# Designing a minibinder against an LprI N-terminal domain protein

The target is a lysozyme inhibitor LprI N-terminal domain-containing protein from Coriobacteriia.

Target sequence: MPRAKSYVTPTKDNLKKLENLAEQMEDFKLYKALCGKDVTERKRFEILWDTYKGLAEGDNTKVATDGRASLSSRYNENYKRWKQLSQWADTDTDSKYADFYAQERQMLEWYVTESLVDIYTALAE

Starting binder: MAEKLREVARRNRRDAERLRAEQRKEAAEIGDPRLVRIVEETYQEFLRSIEALEDLAEDVEAAE

This is the structural model for those sequences.
């Protein structure tokens, strides 16, 4: 199998769903992060991680709040790993290693977008 | 809600296994066993995240 990026298409689909959901819910910070032409991919995912952190720690969402402490702990570990892989991808001069770290980072990007779509879909219903 | 969360967890487990297999192939092509370790660490974090989702499903069911 060529370097199949089985997480790339689902991540792109979820980013589009989140754009539509953010507009519907008048979450203009998230909406601008998803559709803004001056927003880098790195900055976009920083905003997505911050959005997820707020939902995992907040008591004011309509999503069920049970188990939030467990989700908050998982947010912290996954965000730290995403940052670490980003740094390795940015600083390694060997392109095959930098590409590998970027691919591994993209799996965490799939995770956060999947999670946000699930939460925002529940809120929009 | 609890069953929908469990469906998400089952889907996430299948996806995590598939992503692990894809990245293990990439690591093997490079031939550096440290990269295999990185793949396994990511997979373990996904498993822990999925367990947190399953714990949430239990809490939701108990609250019904």
């Amino acid at each position: 199998m060529p370097r199949a990026k089985s997480y790339v298409t689902p991540t792109k689909d979820n980013l589009k769903k989140l754009e539509n959901l953010a507009e519907q819910m008048e979450d203009f910070k998230l909406y601008k992060a998803l559709c803004g032409k001056d927003v880098t991919e790195r900055k976009r995912f920083e905003i997505l991680w911050d959005t997820y952190k707020g939902l995992a720690e907040g008591d004011n969402t309509k999503v069920a709040t049970d188990g939030r402490a467990s989700l908050s702990s998982r947010y912290n570990e996954n965000y730290k790993r995403w940052k670490q892989l980003s740094q390795w991808a940015d600083t390694d001069t060997d392109s095959k290693y930098a590409d590998f770290y970027a691919q591994e980072r993209q799996m965490l990007e799939w995770y956060v977008t999947e999670s946000l779509v699930d939460i925002y879909t529940a809120l929009a219903e | 809600m609890a069953e929908k969360l469990r469906e998400v967890a089952r889907r996430n487990r299948r996806d995590a296994e598939r992503l692990r297999a894809e990245q293990r192939k990439e690591a093997a092509e490079i031939g550096d066993p440290r990269l295999v370790r990185i793949v396994e660490e990511t997979y373990q974090e996904f498993l822990r995240s999925i367990e947190a989702l399953e714990d949430l499903a239990e809490d939701v069911e108990a609250a019904e």

All structures and outcomes here are computed predictions, not measurements.

## 1. R11→K, A27→K and E45→A

The binder's R11 forms salt bridges with the target's E114 and D118, while A27 rests on target F100 and E45 pairs with target R74.

The modelled interface deteriorates sharply, so the starting design remains the parent. K11 keeps its salt bridges, but K27 finds no stable partner, A45 cannot pair with R74, and the binder shifts position. Losing either the snug alanine contact or the charge pair could be responsible.

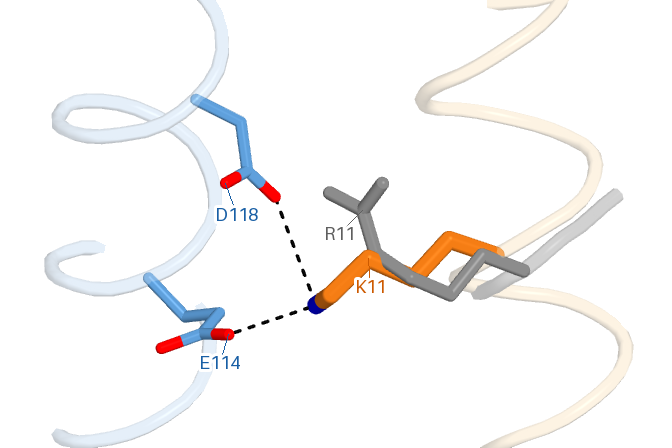
R11→K beside target E114 and D118, with the old binder overlaid on the new pose (old side chain gray, new orange, target residues blue). Each close-up shows one of several predicted models, with close polar atoms joined by dashes; only those that persist from model to model count as bonds in the text.

## 2. E22→L, D32→W and L35→W

Binder E22 hydrogen-bonds to target S6, loop residue D32 hydrogen-bonds to target Y97, and L35 sits against the target's Y97, F100 and Y101.

The predicted effect is strongly negative, and the parent stays. The model cannot place this variant reliably, so its contacts are unknown. Two tryptophans may be too bulky for this aromatic patch.

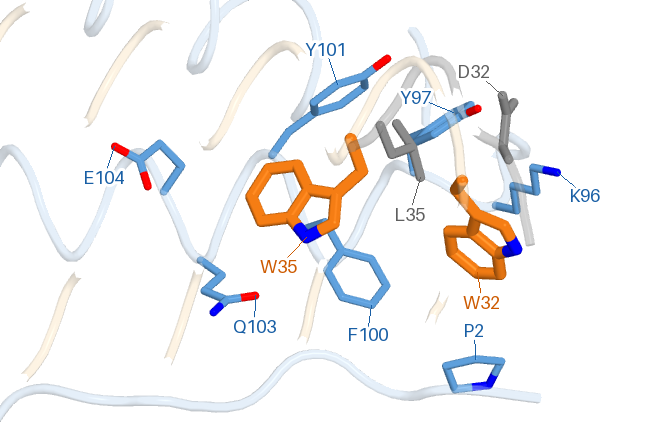
L35→W and D32→W near target Y97, F100 and Y101.

## 3. Q23→M

Q23, in the binder's first helix, hydrogen-bonds to target E104 and touches target M107.

The modelled interaction gets stronger, and this variant becomes the parent. M23 gives up the hydrogen bond but lies across the target's F100, Q103, E104 and M107. A flexible, nonpolar side chain probably suits the surface between F100 and M107 better than an amide does.

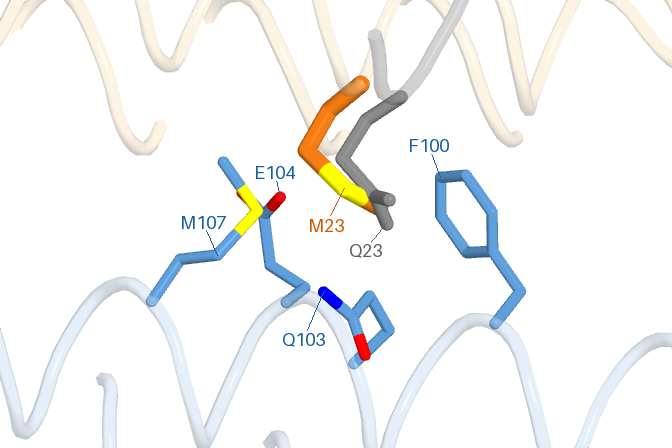
Q23→M with target F100, Q103, E104 and M107.

## 4. E22→D, V39→L and L56→G

Binder E22 now hydrogen-bonds to target Y7 and touches M107. In the second helix, V39 contacts target F100, and L56 contacts target V63 and G67.

This combination is predicted to destabilize the complex severely and is dropped. D22 only grazes target R3, L39 trades F100 for E104, and G56 hardly reaches V63. Glycine also tends to weaken helices, but each edit sacrifices packing, so any could contribute.

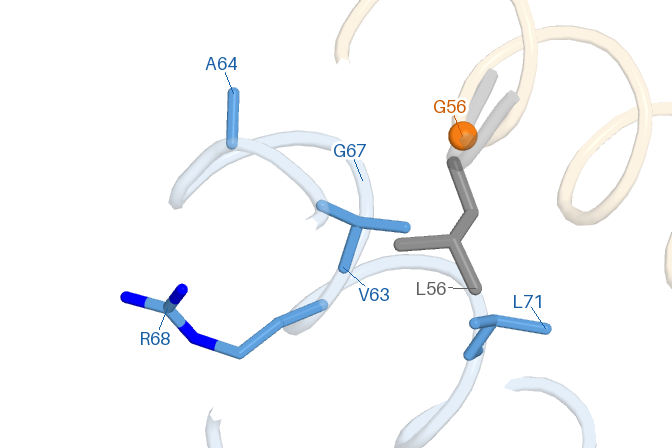
L56→G near target V63, G67 and L71.

## 5. D59→E

Near the binder's C-terminus, D59 touches target A64 and hydrogen-bonds to the backbone of target G67.

The edit is expected to reduce affinity, so D59 stays. Glutamate keeps both contacts, but its longer side chain brings a negative charge close to target D66. Repulsion is a likely explanation.

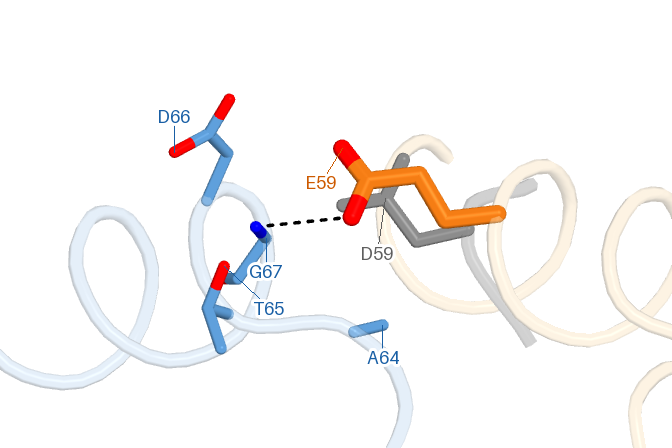
D59→E beside the target loop from A64 to G67.

## 6. R48→W

R48, on the binder's second helix, lies against target R74 despite their shared positive charge.

The modelled interaction gets weaker, and the parent is kept. W48 still touches R74 and removes the charge conflict, so local contacts don't explain the result. Farther away, binder K4 loses target E125 and binder N12 loses target Y111 and S115, which may reflect a small change in how the binder sits.

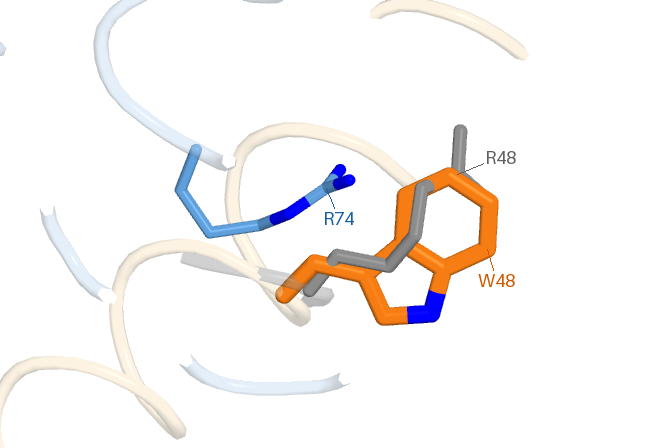
R48→W next to target R74.

## 7. V8→I, I38→S and F46→L

Binder V8 touches target D118. I38 rests on the target's W88 and Y101, with a backbone hydrogen bond to R81, and F46 meets target L108 and Y111.

The modelled interface improves, and all three edits carry forward. I8 still touches D118, and L46 contacts M107 and Y111. S38 gives up the aromatic packing but adds hydrogen bonds to target R81 and E104. A small hydroxyl plausibly suits these charged neighbors, although its contribution isn't isolated.

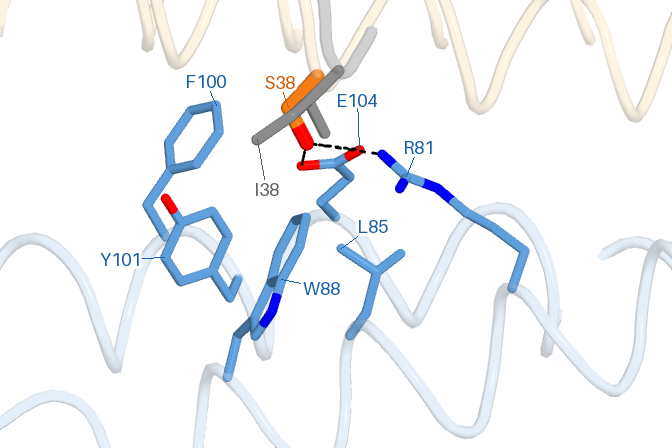
I38→S among target R81, W88, Y101 and E104.

## 8. I8→V, L19→F and L35→A

Binder I8 touches target D118, L19 contacts the target's Y7, M107 and W110, and L35 fills the patch formed by target Y97, F100 and Y101.

The predicted effect is negative, leaving the parent in place. V8 and F19 keep the old contacts, and F19 also reaches target S6. A35 retains only F100, so lost packing against the tyrosines is the most plausible cost.

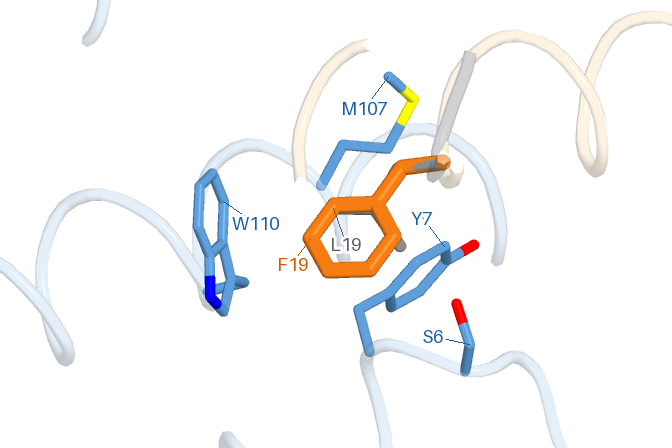
L19→F with target S6, Y7, M107 and W110.

## 9. D15→N

D15, in the binder's first helix, rests on target W110, close to the negative charge of target E114.

Predicted affinity is essentially unchanged, and the edit isn't adopted. N15 keeps the W110 contact and removes the like-charge pairing, which suggests that this repulsion costs little.

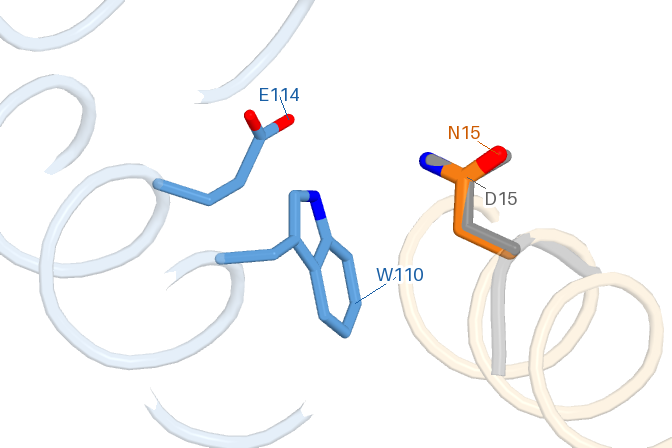
D15→N beside target W110 and E114.

## 10. D15→N, E22→V and E26→R

Binder D15 again starts beside target W110 and E114. E22 hydrogen-bonds to target S6, and E26 lies against target F100.

These edits are expected to enhance affinity, making this the new parent. N15 touches both W110 and Y111, V22 settles on target M107, and R26 keeps F100 despite sitting near the positive target R3. Since D15→N alone was neutral, the gain probably involves the other edits, perhaps valine's nonpolar contact with methionine.

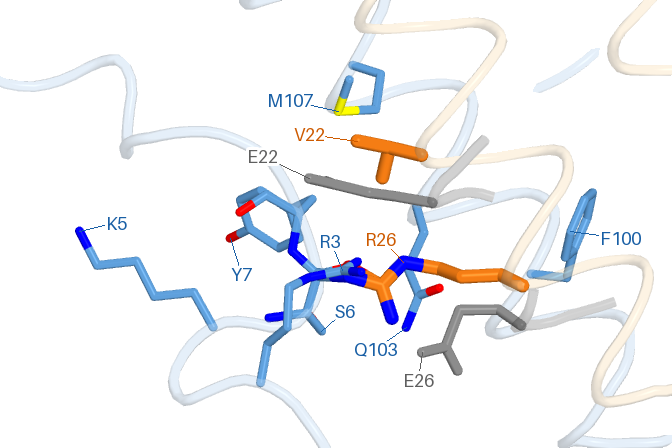
E26→R and E22→V near target R3, S6, F100 and M107.

## 11. K4→R, L46→I and E58→D

Binder K4 forms a salt bridge with target E125 and a hydrogen bond to the backbone of target A122. L46 contacts target L108 and Y111, while E58 has no consistent partner.

The modelled interface deteriorates, and the parent stands. R4 keeps the salt bridge but loses the hydrogen bond, I46 adds target M107, and D58 stays out of contact. The lost bond may matter, as may the lower helix propensity of isoleucine and aspartate.

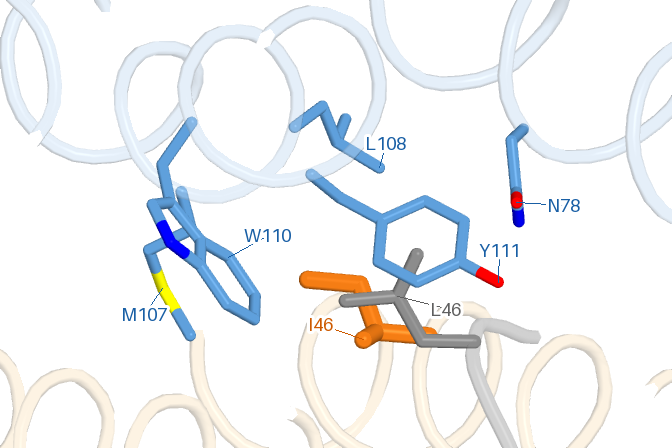
L46→I with target M107, L108 and Y111.

## 12. R18→L, L19→F and E45→D

Binder R18 touches target W110, L19 touches target M107, and E45 makes a backbone hydrogen bond with target N78.

The modelled interaction is about as strong as before, so the parent is retained. L18 adds target Y7, and F19 adds target E104. D45 gains a salt bridge to target R81 but sits near the negative E77. Gains and costs may cancel, and phenylalanine at 19 appears tolerable in this setting.

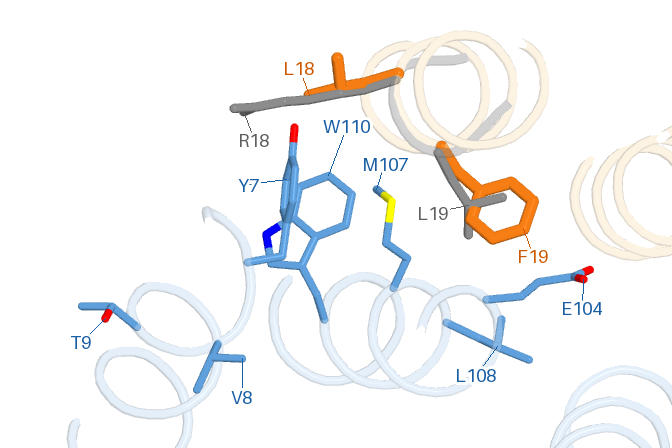
R18→L and L19→F near target Y7, E104, M107 and W110.

## 13. R11→A, R18→N and I30→V

Along the binder's first helix, R11 pairs with target D118, R18 lies on target W110, and I30 contacts target K96 and F100.

The variant is predicted to destabilize the complex and is set aside. N18 still touches W110, but A11 cannot form the salt bridge and the shorter V30 no longer reaches F100. Either loss could account for the decline.

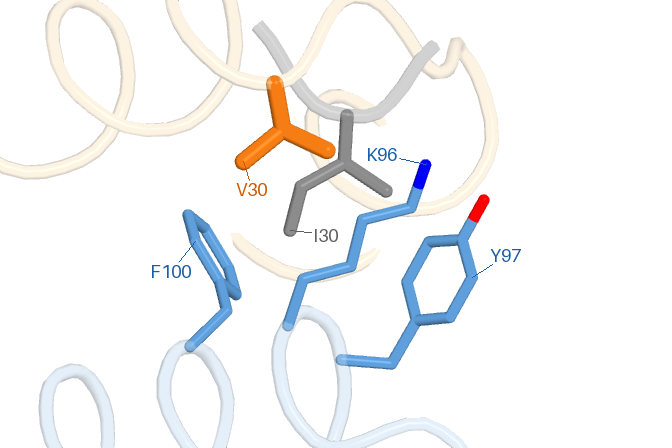
I30→V beside target K96, Y97 and F100.

## 14. I8→V, L35→V and L53→V

Binder I8 contacts target D118 and I119, L35 occupies the target's Y97/F100/Y101 patch, and L53 touches target L71.

A large drop in affinity is predicted, and none of the edits is kept. V8 loses I119, while V35 and V53 keep their partners, so the contacts only partly explain the size of the effect. Three smaller side chains may pack more loosely, and valine favors helices less than leucine does.

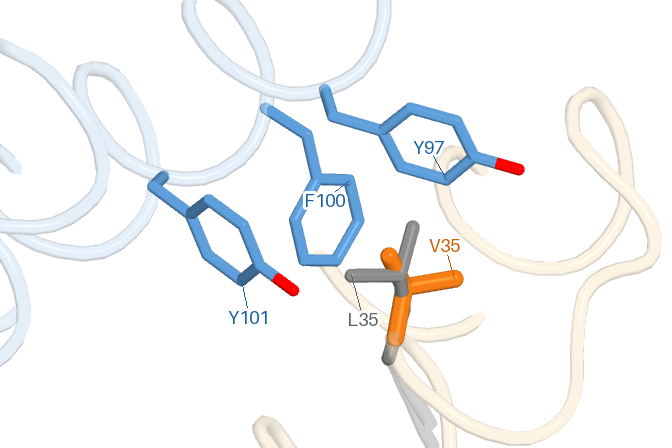
L35→V against target Y97, F100 and Y101.

## 15. V60→F

V60, near the end of the binder's second helix, has no lasting contact with the target.

The predicted effect is neutral, and the parent is unchanged. F60 finds no steady partner either, so the extra bulk probably falls outside the interface.

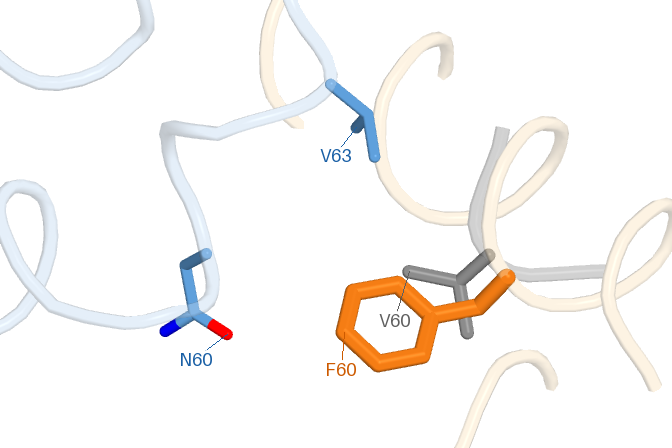
V60→F with target N60 and V63.

## 16. E45→Q, S49→M and L56→T

Binder E45 makes its backbone hydrogen bond with target N78. S49 hydrogen-bonds to target N78 and the R74 backbone and touches Y75, while L56 only brushes the target's T61, V63 and L71.

The modelled interaction weakens, so the parent is kept. Q45 retains the backbone bond, and T56 just grazes L71. M49 spreads across the target's Y52, R74, Y75, N78 and Y111 but loses serine's hydrogen bonds. That broader packing may not repay the lost polar contacts, though the other edits could share the cost.

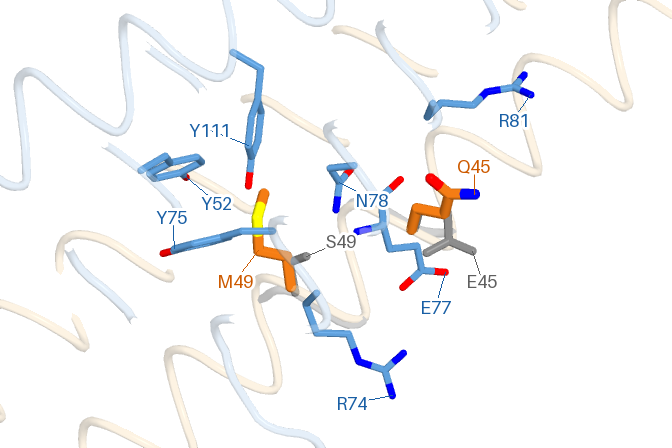
S49→M and E45→Q near target R74, Y75, E77, N78 and R81.

## What the predictions favor

The best design is variant 10, which carries V8→I, D15→N, E22→V, Q23→M, E26→R, I38→S and F46→L. Its modelled interface is confident and greatly improved over the start.

Final binder: MAEKLREIARRNRRNAERLRAVMRKRAAEIGDPRLVRSVEETYQELLRSIEALEDLAEDVEAAE

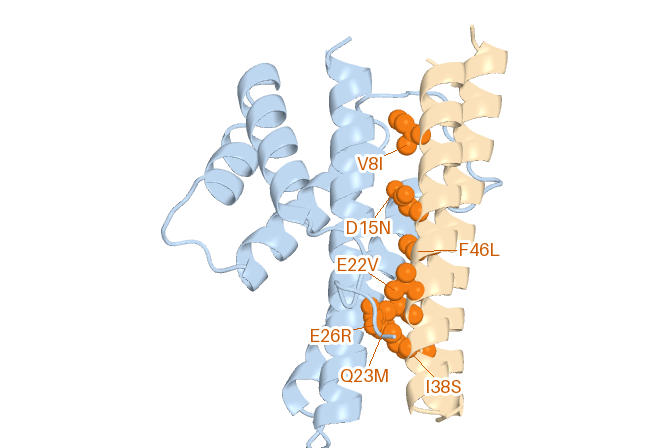
The final complex, with the target pale blue, the binder pale orange and side chains that differ from the start as orange spheres.

The predictions favor medium-sized nonpolar side chains against the target's aromatic and methionine surfaces. Binder M23, spanning target F100 and M107, is the only gain traced to a single edit. Around it, binder L19 and V22 cover M107, and A27, I30 and V39 meet F100. Binder L35 fills the Y97/F100/Y101 patch, L46 covers target L108 and Y111, and I8 reaches target I119. Every variant that replaces L35 fares worse, though always alongside other edits.

At the target's polar sites, the favored design uses small hydroxyls: binder S38 and T42 for R81 and E104, and S49 for N78 and the R74 backbone. Complementary charges pair binder K4, R11 and E41 with target E125, D118 and R81, respectively.

The predictions argue against a longer acid at binder position 59, near target D66, and against tryptophan at 48. With less certainty, they also discourage tryptophans at 32 and 35, shrinking the nonpolar contact residues, and trading the hydrogen bonds of S49 for bulk.